Scientist: Which surface of the target, a DAD domain-containing protein from Clostridia, does this minibinder cover?

The target: MIYPDFYPFYATQGSPGFYNEEREQEKEFDLMRSYYPDTARRIQEKAEAQCQLLDYEGSRLYDEYPDRFMLYHICHQVKGQMEGDTSVQEIPGGFLDDLIEVLVYQEISRRRCRRRRCRKCFRTEY

The starting binder: MSEDEELLSAAVRRLAKAVERYRNESSEIRREFKTFARPLKFLVYLRGGNEELLRILREILRRV

Structure prediction before any mutation:
């Protein structure tokens, strides 16, 4: 299924109301995630849960450089939770590791972007 | 490249390597990786539209 192009109004420069941009960004991520295949969706849910445990003021999640030890820890926790999920037992281990790493890095980037109030203009081509 | 862009760049480059590593797998397995290109592209746009990362993501979408 082809996902519709994003309209640029979420990234318009000089937009008033910090909440409007953040809320609209979250709507876009929710919509994109609704198209995730089942394995990716389950990993995303676990990645969000693990990142939420670290999502507070002054946490290492928001350090200037993300700690590689923290990144490894999050990925390891997600993998452990996936191994308890019978639906992923037929997935090659290396494939699962790569999926987890991509989605964990993506989720951390999303949270850091939201906290730092990313408000860059972007082209309509998604 | 800022520190936030370095993490995002790592995700984009890891995705590109995974797509290549599993190029001979079934289309369903390869599609699992492709579906992340759109959210990553959105994040790249939010952080200023780094053209190098966008080029990598466009190539991923084109190949799969």
């Amino acid at each position: 299924m082809i996902y519709p192009d994003f309209y640029p109004f979420y990234a318009t420069q000089g937009s008033p109301g910090f909440y409007n941009e953040e809320r609209e960004q979250e709507k876009e991520f929710d919509l994109m995630r609704s198209y995730y295949p089942d394995t990716a969706r389950r990993i995303q849910e676990k990645a969000e849960a693990q990142c939420q445990l670290l999502d507070y003021e002054g946490s290492r999640l928001y350090d200037e450089y993300p700690d590689r030890f923290m990144l490894y820890h999050i990925c390891h926790q997600v993998k452990g939770q996936m191994e308890g999920d019978t639906s992923v037992q037929e997935i090659p281990g290396g494939f699962l590791d790569d999926l987890i790493e991509v989605l964990v890095y993506q989720e951390i980037s999303r949270r850091r972007c939201r906290r730092r109030r990313c408000r860059k203009c972007f082209r309509t081509e998604y | 490249m800022s520190e936030d862009e370095e993490l995002l760049s790592a995700a984009v480059r890891r995705l590109a390597k995974a797509v290549e590593r599993y190029r001979n797998e079934s289309s369903e397995i390869r599609r699992e990786f492709k579906t992340f290109a759109r959210p990553l592209k959105f994040l790249v746009y939010l952080r200023g539209g780094n053209e190098e990362l966008l080029r990598i993501l466009r190539e991923i979408l084109r190949r799969v």

Colleague: A mostly helical face, with hydrophobic patches flanked by charges, meets the binder's first two helices. Every structure and outcome here reflects a computational prediction, with nothing measured at the bench.

Scientist: What about changing the binder's Leu43 and Leu46 to Gln, in helix 2?

Colleague: Leu43 touches target Phe29 and Arg110, and Leu46 touches Gln25 and Cys113. Predicted affinity increases, making this mutant the current lead. Gln43 hydrogen-bonds to target Ser109 and Gln46 to Gln25, so amides probably suit this partly polar patch.

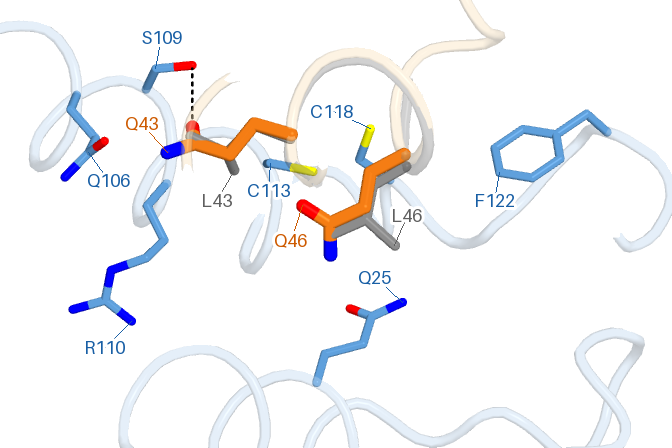
Leu43 and Leu46 to Gln, with old side chains gray, new ones orange, and target residues, including Gln25 and Ser109, blue. Throughout, dashed lines are the polar contacts of just the one model drawn; the discussion ignores those that don't recur across predictions.

Scientist: And Glu3 to Pro with Asp4 to Ala, in helix 1?

Colleague: Glu3 rests against target Tyr65, while Asp4 forms a salt bridge with Arg112. The mutant underperforms the current lead in silico. It has no reliable placement, but losing the salt bridge may contribute.

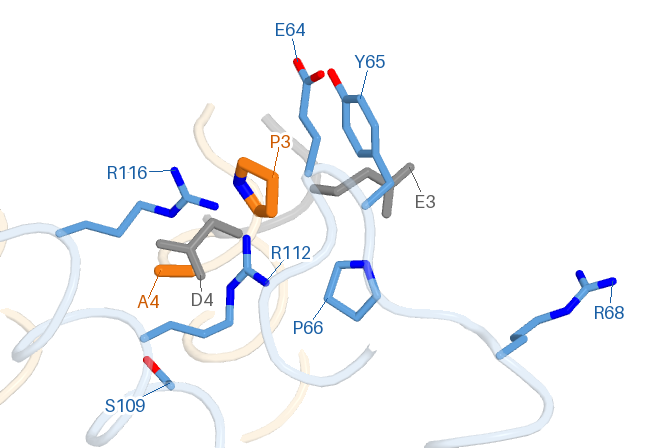
Glu3 to Pro and Asp4 to Ala, near target Tyr65 and Arg112.

Scientist: Phe33 to His with Gln43 to Asn?

Colleague: Phe33, in helix 2, meets target Phe95, Asp98 and Leu99; Gln43 bonds to Ser109. Predicted affinity decreases sharply. The new contacts are uncertain, though histidine may be too polar, or asparagine too short.

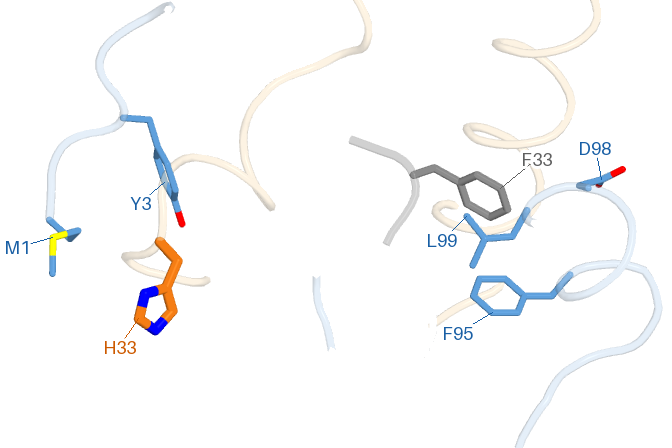
Phe33 to His, overlaid on the earlier pose beside target Phe95 and Leu99.

Scientist: Leu8 to Trp with Phe33 to Met?

Colleague: Leu8, in helix 1, only grazes target Ser109, while Phe33 lies against Phe95. This pair is far inferior by the score, with no dependable pose. Losing the aromatic ring could explain both Phe33 results, but neither mutant isolates that replacement.

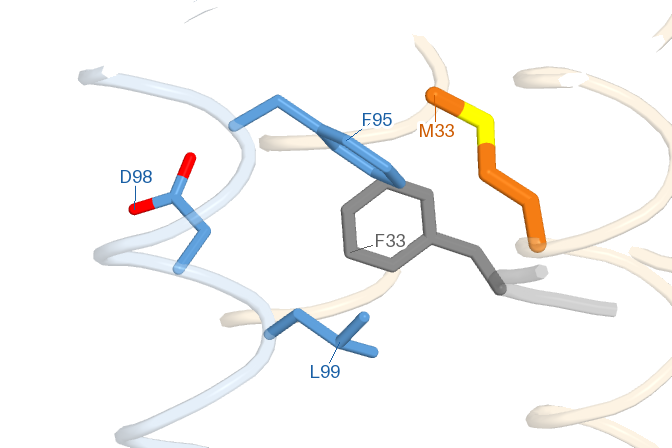
Phe33 to Met, beside target Phe95, Asp98 and Leu99.

Scientist: What does Asp4 to Glu do alone?

Colleague: Asp4 pairs with target Arg112. The replacement is predicted to diminish binding. Its geometry is unresolved, but since the charge is unchanged, length may matter.

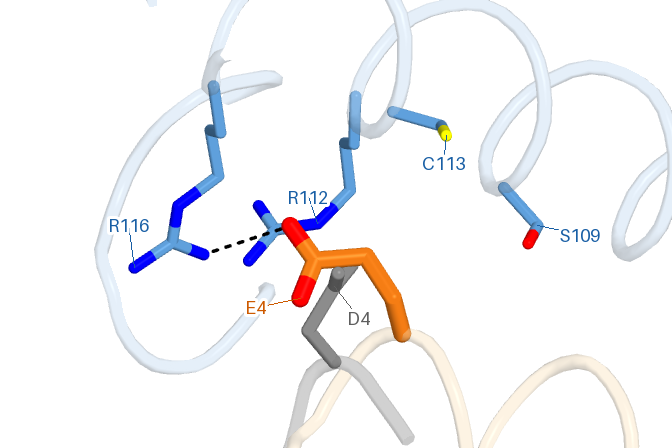
Asp4 to Glu, near target Arg112 and Arg116.

Scientist: Ala11 to Val, in helix 1?

Colleague: Ala11 lightly brushes target Val102, Tyr105 and Gln106. Predicted affinity decreases. No clear pose emerges; a branched side chain might crowd the interface or destabilize the helix.

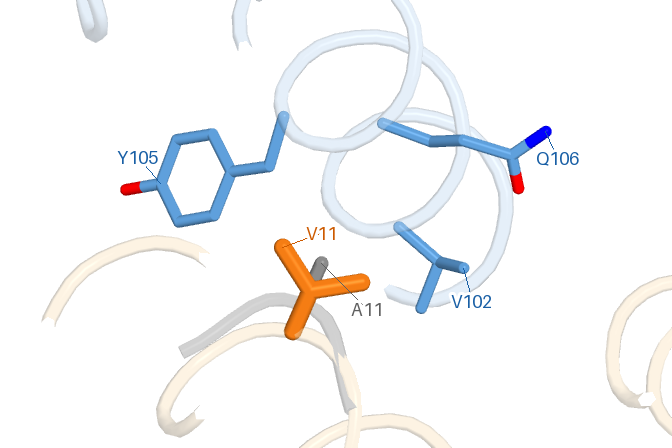
Ala11 to Val, facing target Val102, Tyr105 and Gln106.

Scientist: Gly48 to Leu?

Colleague: This loop glycine has no consistent target partner. Leucine underperforms in silico, so the current lead still carries just the two glutamines. The mutant cannot be placed reliably, and contacts don't explain the loss.

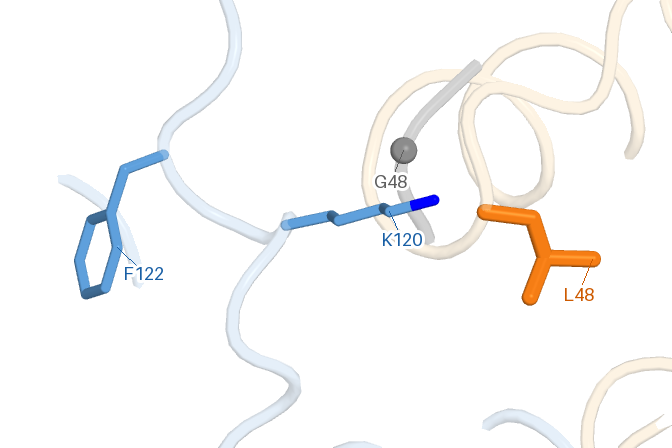
Gly48 to Leu, near target Lys120 and Phe122.

Scientist: How about Glu32 to Ile with Arg47 to Met, in helix 2?

Colleague: Glu32 touches target Pro37 and Phe95 and bonds to Ala40's backbone. Arg47 bonds to target Ser109 and touches Cys113 and Cys118. Together the replacements are predicted to boost binding, and both carry forward. Ile32 sits against target Phe95 and Leu99, while Met47 makes only glancing contacts. Better hydrophobic packing plausibly outweighs the lost hydrogen bonds.

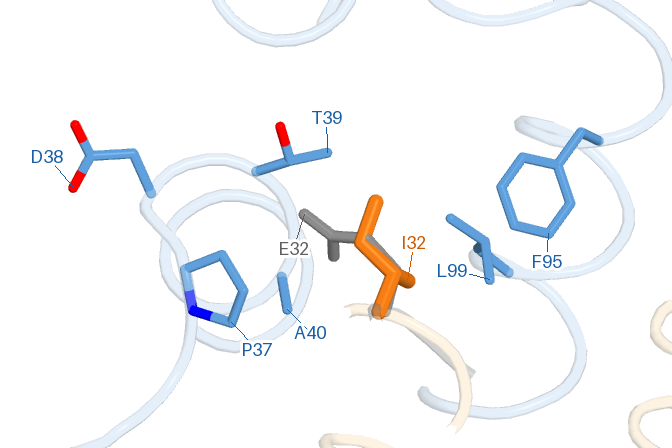
Glu32 to Ile, among target Pro37, Phe95 and Leu99.

Scientist: Glu6 to Ile?

Colleague: Glu6, in helix 1, makes no lasting target contact. This mutant is superior by the score and becomes the current lead. Ile6 reaches target Tyr65, probably extending the nonpolar interface onto that ring.

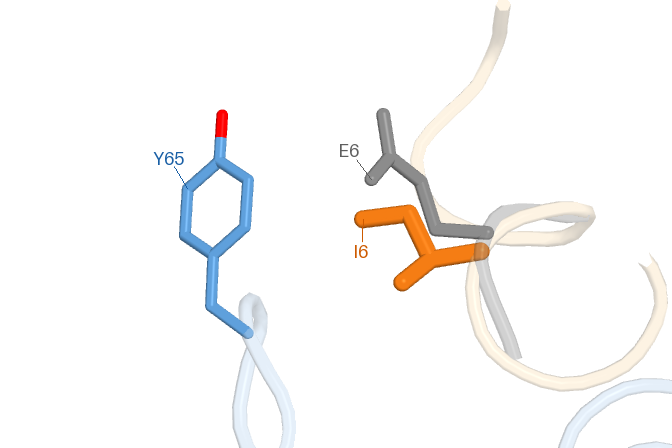
Glu6 to Ile, beside target Tyr65.

Scientist: Gln46 to Asp with Gly48 to Trp?

Colleague: Gln46 touches target Gln25 and shares a backbone hydrogen bond with Cys121; Gly48 skims Lys120. Predicted affinity holds about level, so neither is kept. Asp46 makes only faint contacts, while Trp48 leans on target Arg123, perhaps offsetting that loss.

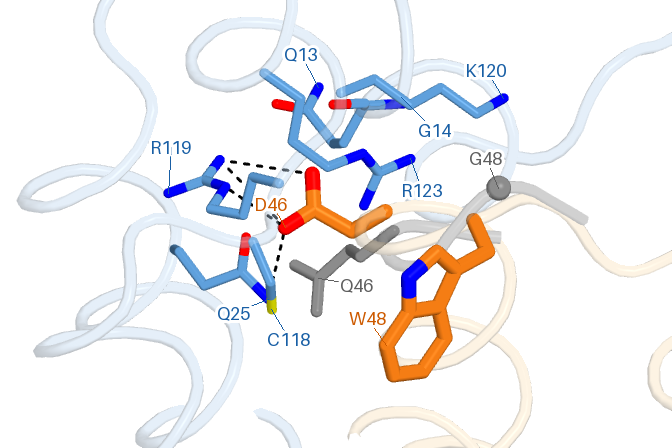
Gln46 to Asp and Gly48 to Trp, near target Gln25 and Arg123.

Scientist: Leu15 to Tyr, Ile29 to Trp and Gln43 to Tyr together?

Colleague: Leu15, in helix 1, touches target Val102. In helix 2, Ile29 meets target Pro92 and Phe95, and Gln43 bonds to Gln106 and Ser109. The mutant underperforms badly in silico. Its arrangement is uncertain, but three bulkier side chains may overcrowd the interface, and the Gln43 amide is gone.

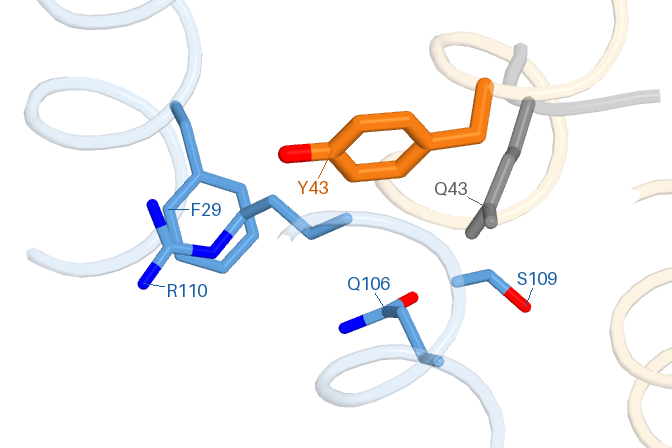
Gln43 to Tyr, near target Gln106, Ser109 and Arg110.

Scientist: Leu7 to Phe, Phe36 to Val and Met47 to Gln together?

Colleague: Leu7, in helix 1, nestles among target Pro66, Leu71, Tyr105 and Ile108. In helix 2, Phe36 covers target Ala40, Leu99, Val102 and Leu103, and Met47 grazes Ser109 and Lys120. Predicted affinity increases greatly, and all three enter the current lead.

Phe7 keeps leucine's partners and adds target Ser109 and Arg112. Val36 touches target Tyr36, and Gln47 bonds to Ser109 while contacting Cys113 and Cys118. A fuller pocket and the added hydrogen bond may both help, though their contributions can't be separated.

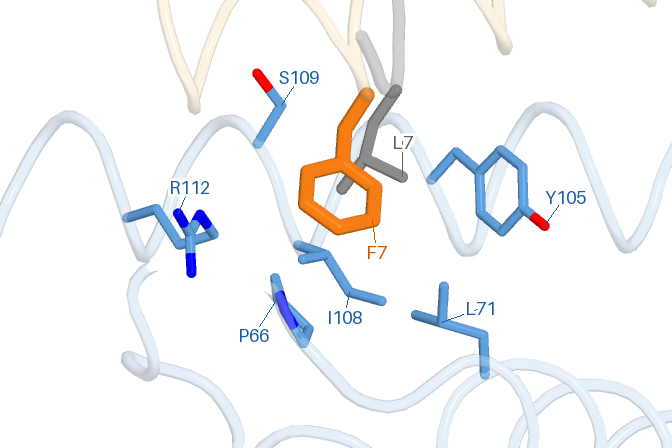
Leu7 to Phe, among target Pro66, Leu71, Tyr105 and Ile108.

Scientist: Val36 to Ile with Arg38 to Lys?

Colleague: Val36 meets target Tyr36, and Arg38, on the same helix, scarcely reaches Asp5 and Met32. The mutant roughly ties by the score and isn't adopted. Ile36 adds target Ala40, Leu99 and Leu103, while Lys38 stays peripheral. Extra packing here apparently brings little.

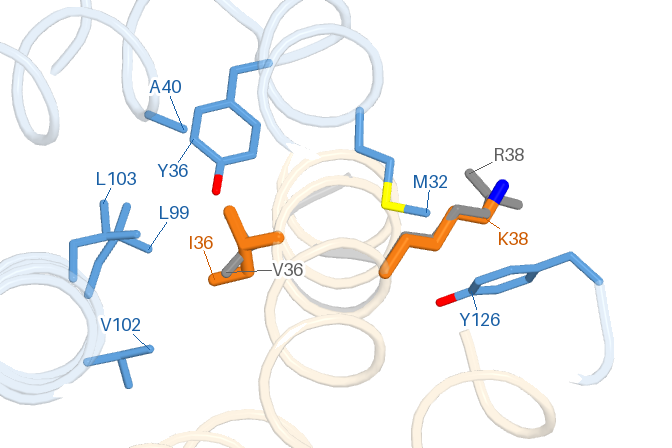
Val36 to Ile and Arg38 to Lys, near target Met32, Tyr36 and Leu99.

Scientist: Arg14 to Lys with Leu15 to Tyr?

Colleague: Arg14 forms salt bridges with target Asp98 and Glu101, and both binder residues touch Val102. Predicted affinity is essentially unchanged, so the current lead stays. Both replacements preserve those contacts, suggesting that either positive residue serves, and that Tyr15 alone doesn't account for the earlier triple mutant's drop.

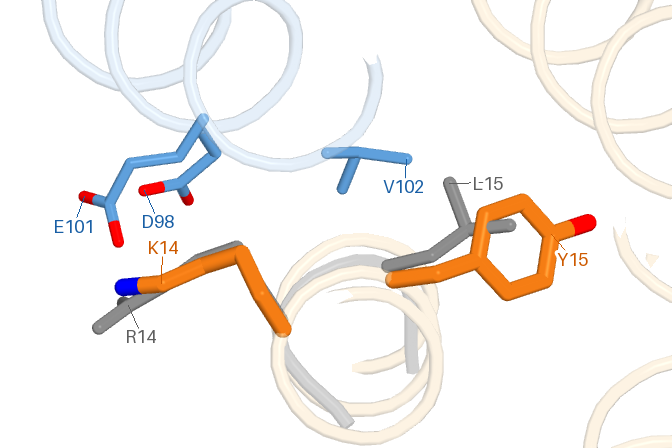
Arg14 to Lys and Leu15 to Tyr, facing target Asp98, Glu101 and Val102.

Scientist: Ile32 to Gln?

Colleague: Ile32 contacts target Pro37, Thr39, Phe95 and Leu99. Glutamine is inferior by the score and is set aside. Like the original glutamate, it bonds to target Ala40's backbone but misses Leu99, suggesting that hydrophobic packing matters more here than that bond.

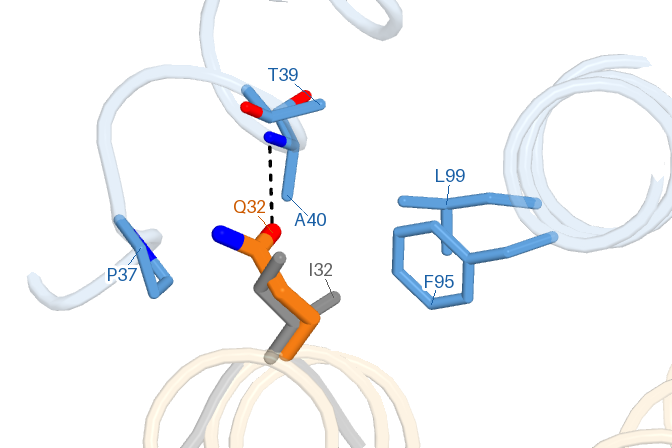
Ile32 to Gln, near target Ala40, Phe95 and Leu99.

Scientist: Glu3 to Ser?

Colleague: Glu3 pairs with target Arg112 and Arg116 but sits near the like-charged Glu64. The mutant performs comparably in silico, leaving the current lead in place. Ser3 hydrogen-bonds to both arginines, which, with less repulsion, may compensate for the lost salt bridges.

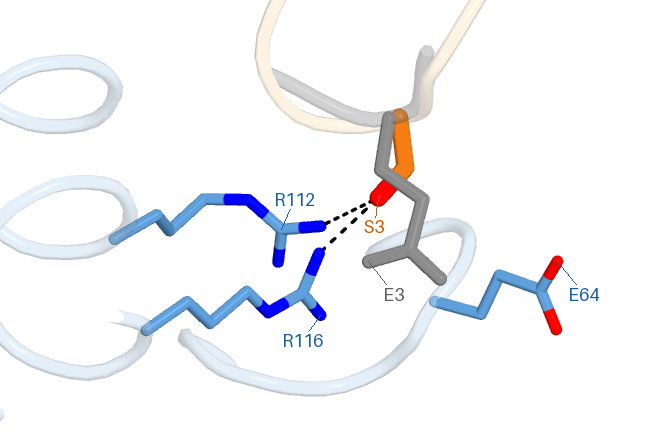
Glu3 to Ser, near target Glu64, Arg112 and Arg116.

Scientist: Which design ranks highest overall?

Colleague: The one carrying Ile6, Phe7, Ile32, Val36, Gln43, Gln46 and Gln47, with predicted affinity far above the start: MSEDEIFLSAAVRRLAKAVERYRNESSEIRRIFKTVARPLKFQVYQQGGNEELLRILREILRRV

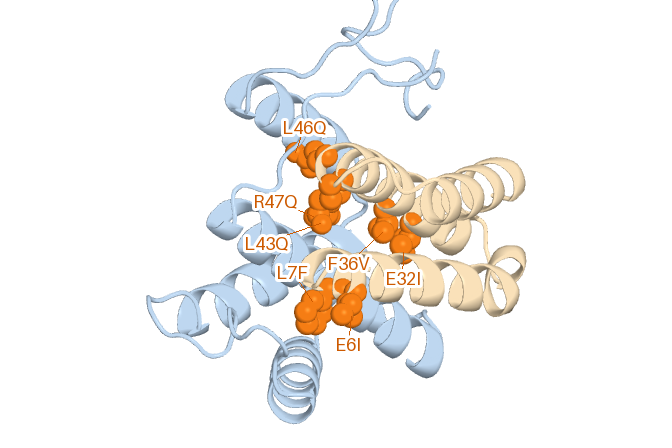
The final complex, with the target pale blue, the binder pale orange, and side chains differing from the start as orange spheres.

Scientist: So what does this target want from a binder?

Colleague: On helix 1, the predictions favor hydrophobic Ile6 against target Tyr65 and aromatic Phe7 in the pocket beside Tyr105. They also favor complementary charges: Asp4 by target Arg112 and Arg116, and Arg14 or Lys14 by Asp98 and Glu101.

On helix 2, they favor nonpolar Ile32 and probably Phe33 against target Phe95, then hydrogen-bonding Gln43, Gln46 and Gln47 facing target Gln25, Gln106 and Ser109. Binder positions 3, 15 and 36 allow some variety.

They argue against lengthening the binder's Asp4, valine at 11, a polar residue at 32 and leucine at 48. Replacing Phe33 or Gln43 also looks risky, though that evidence comes only from combined replacements.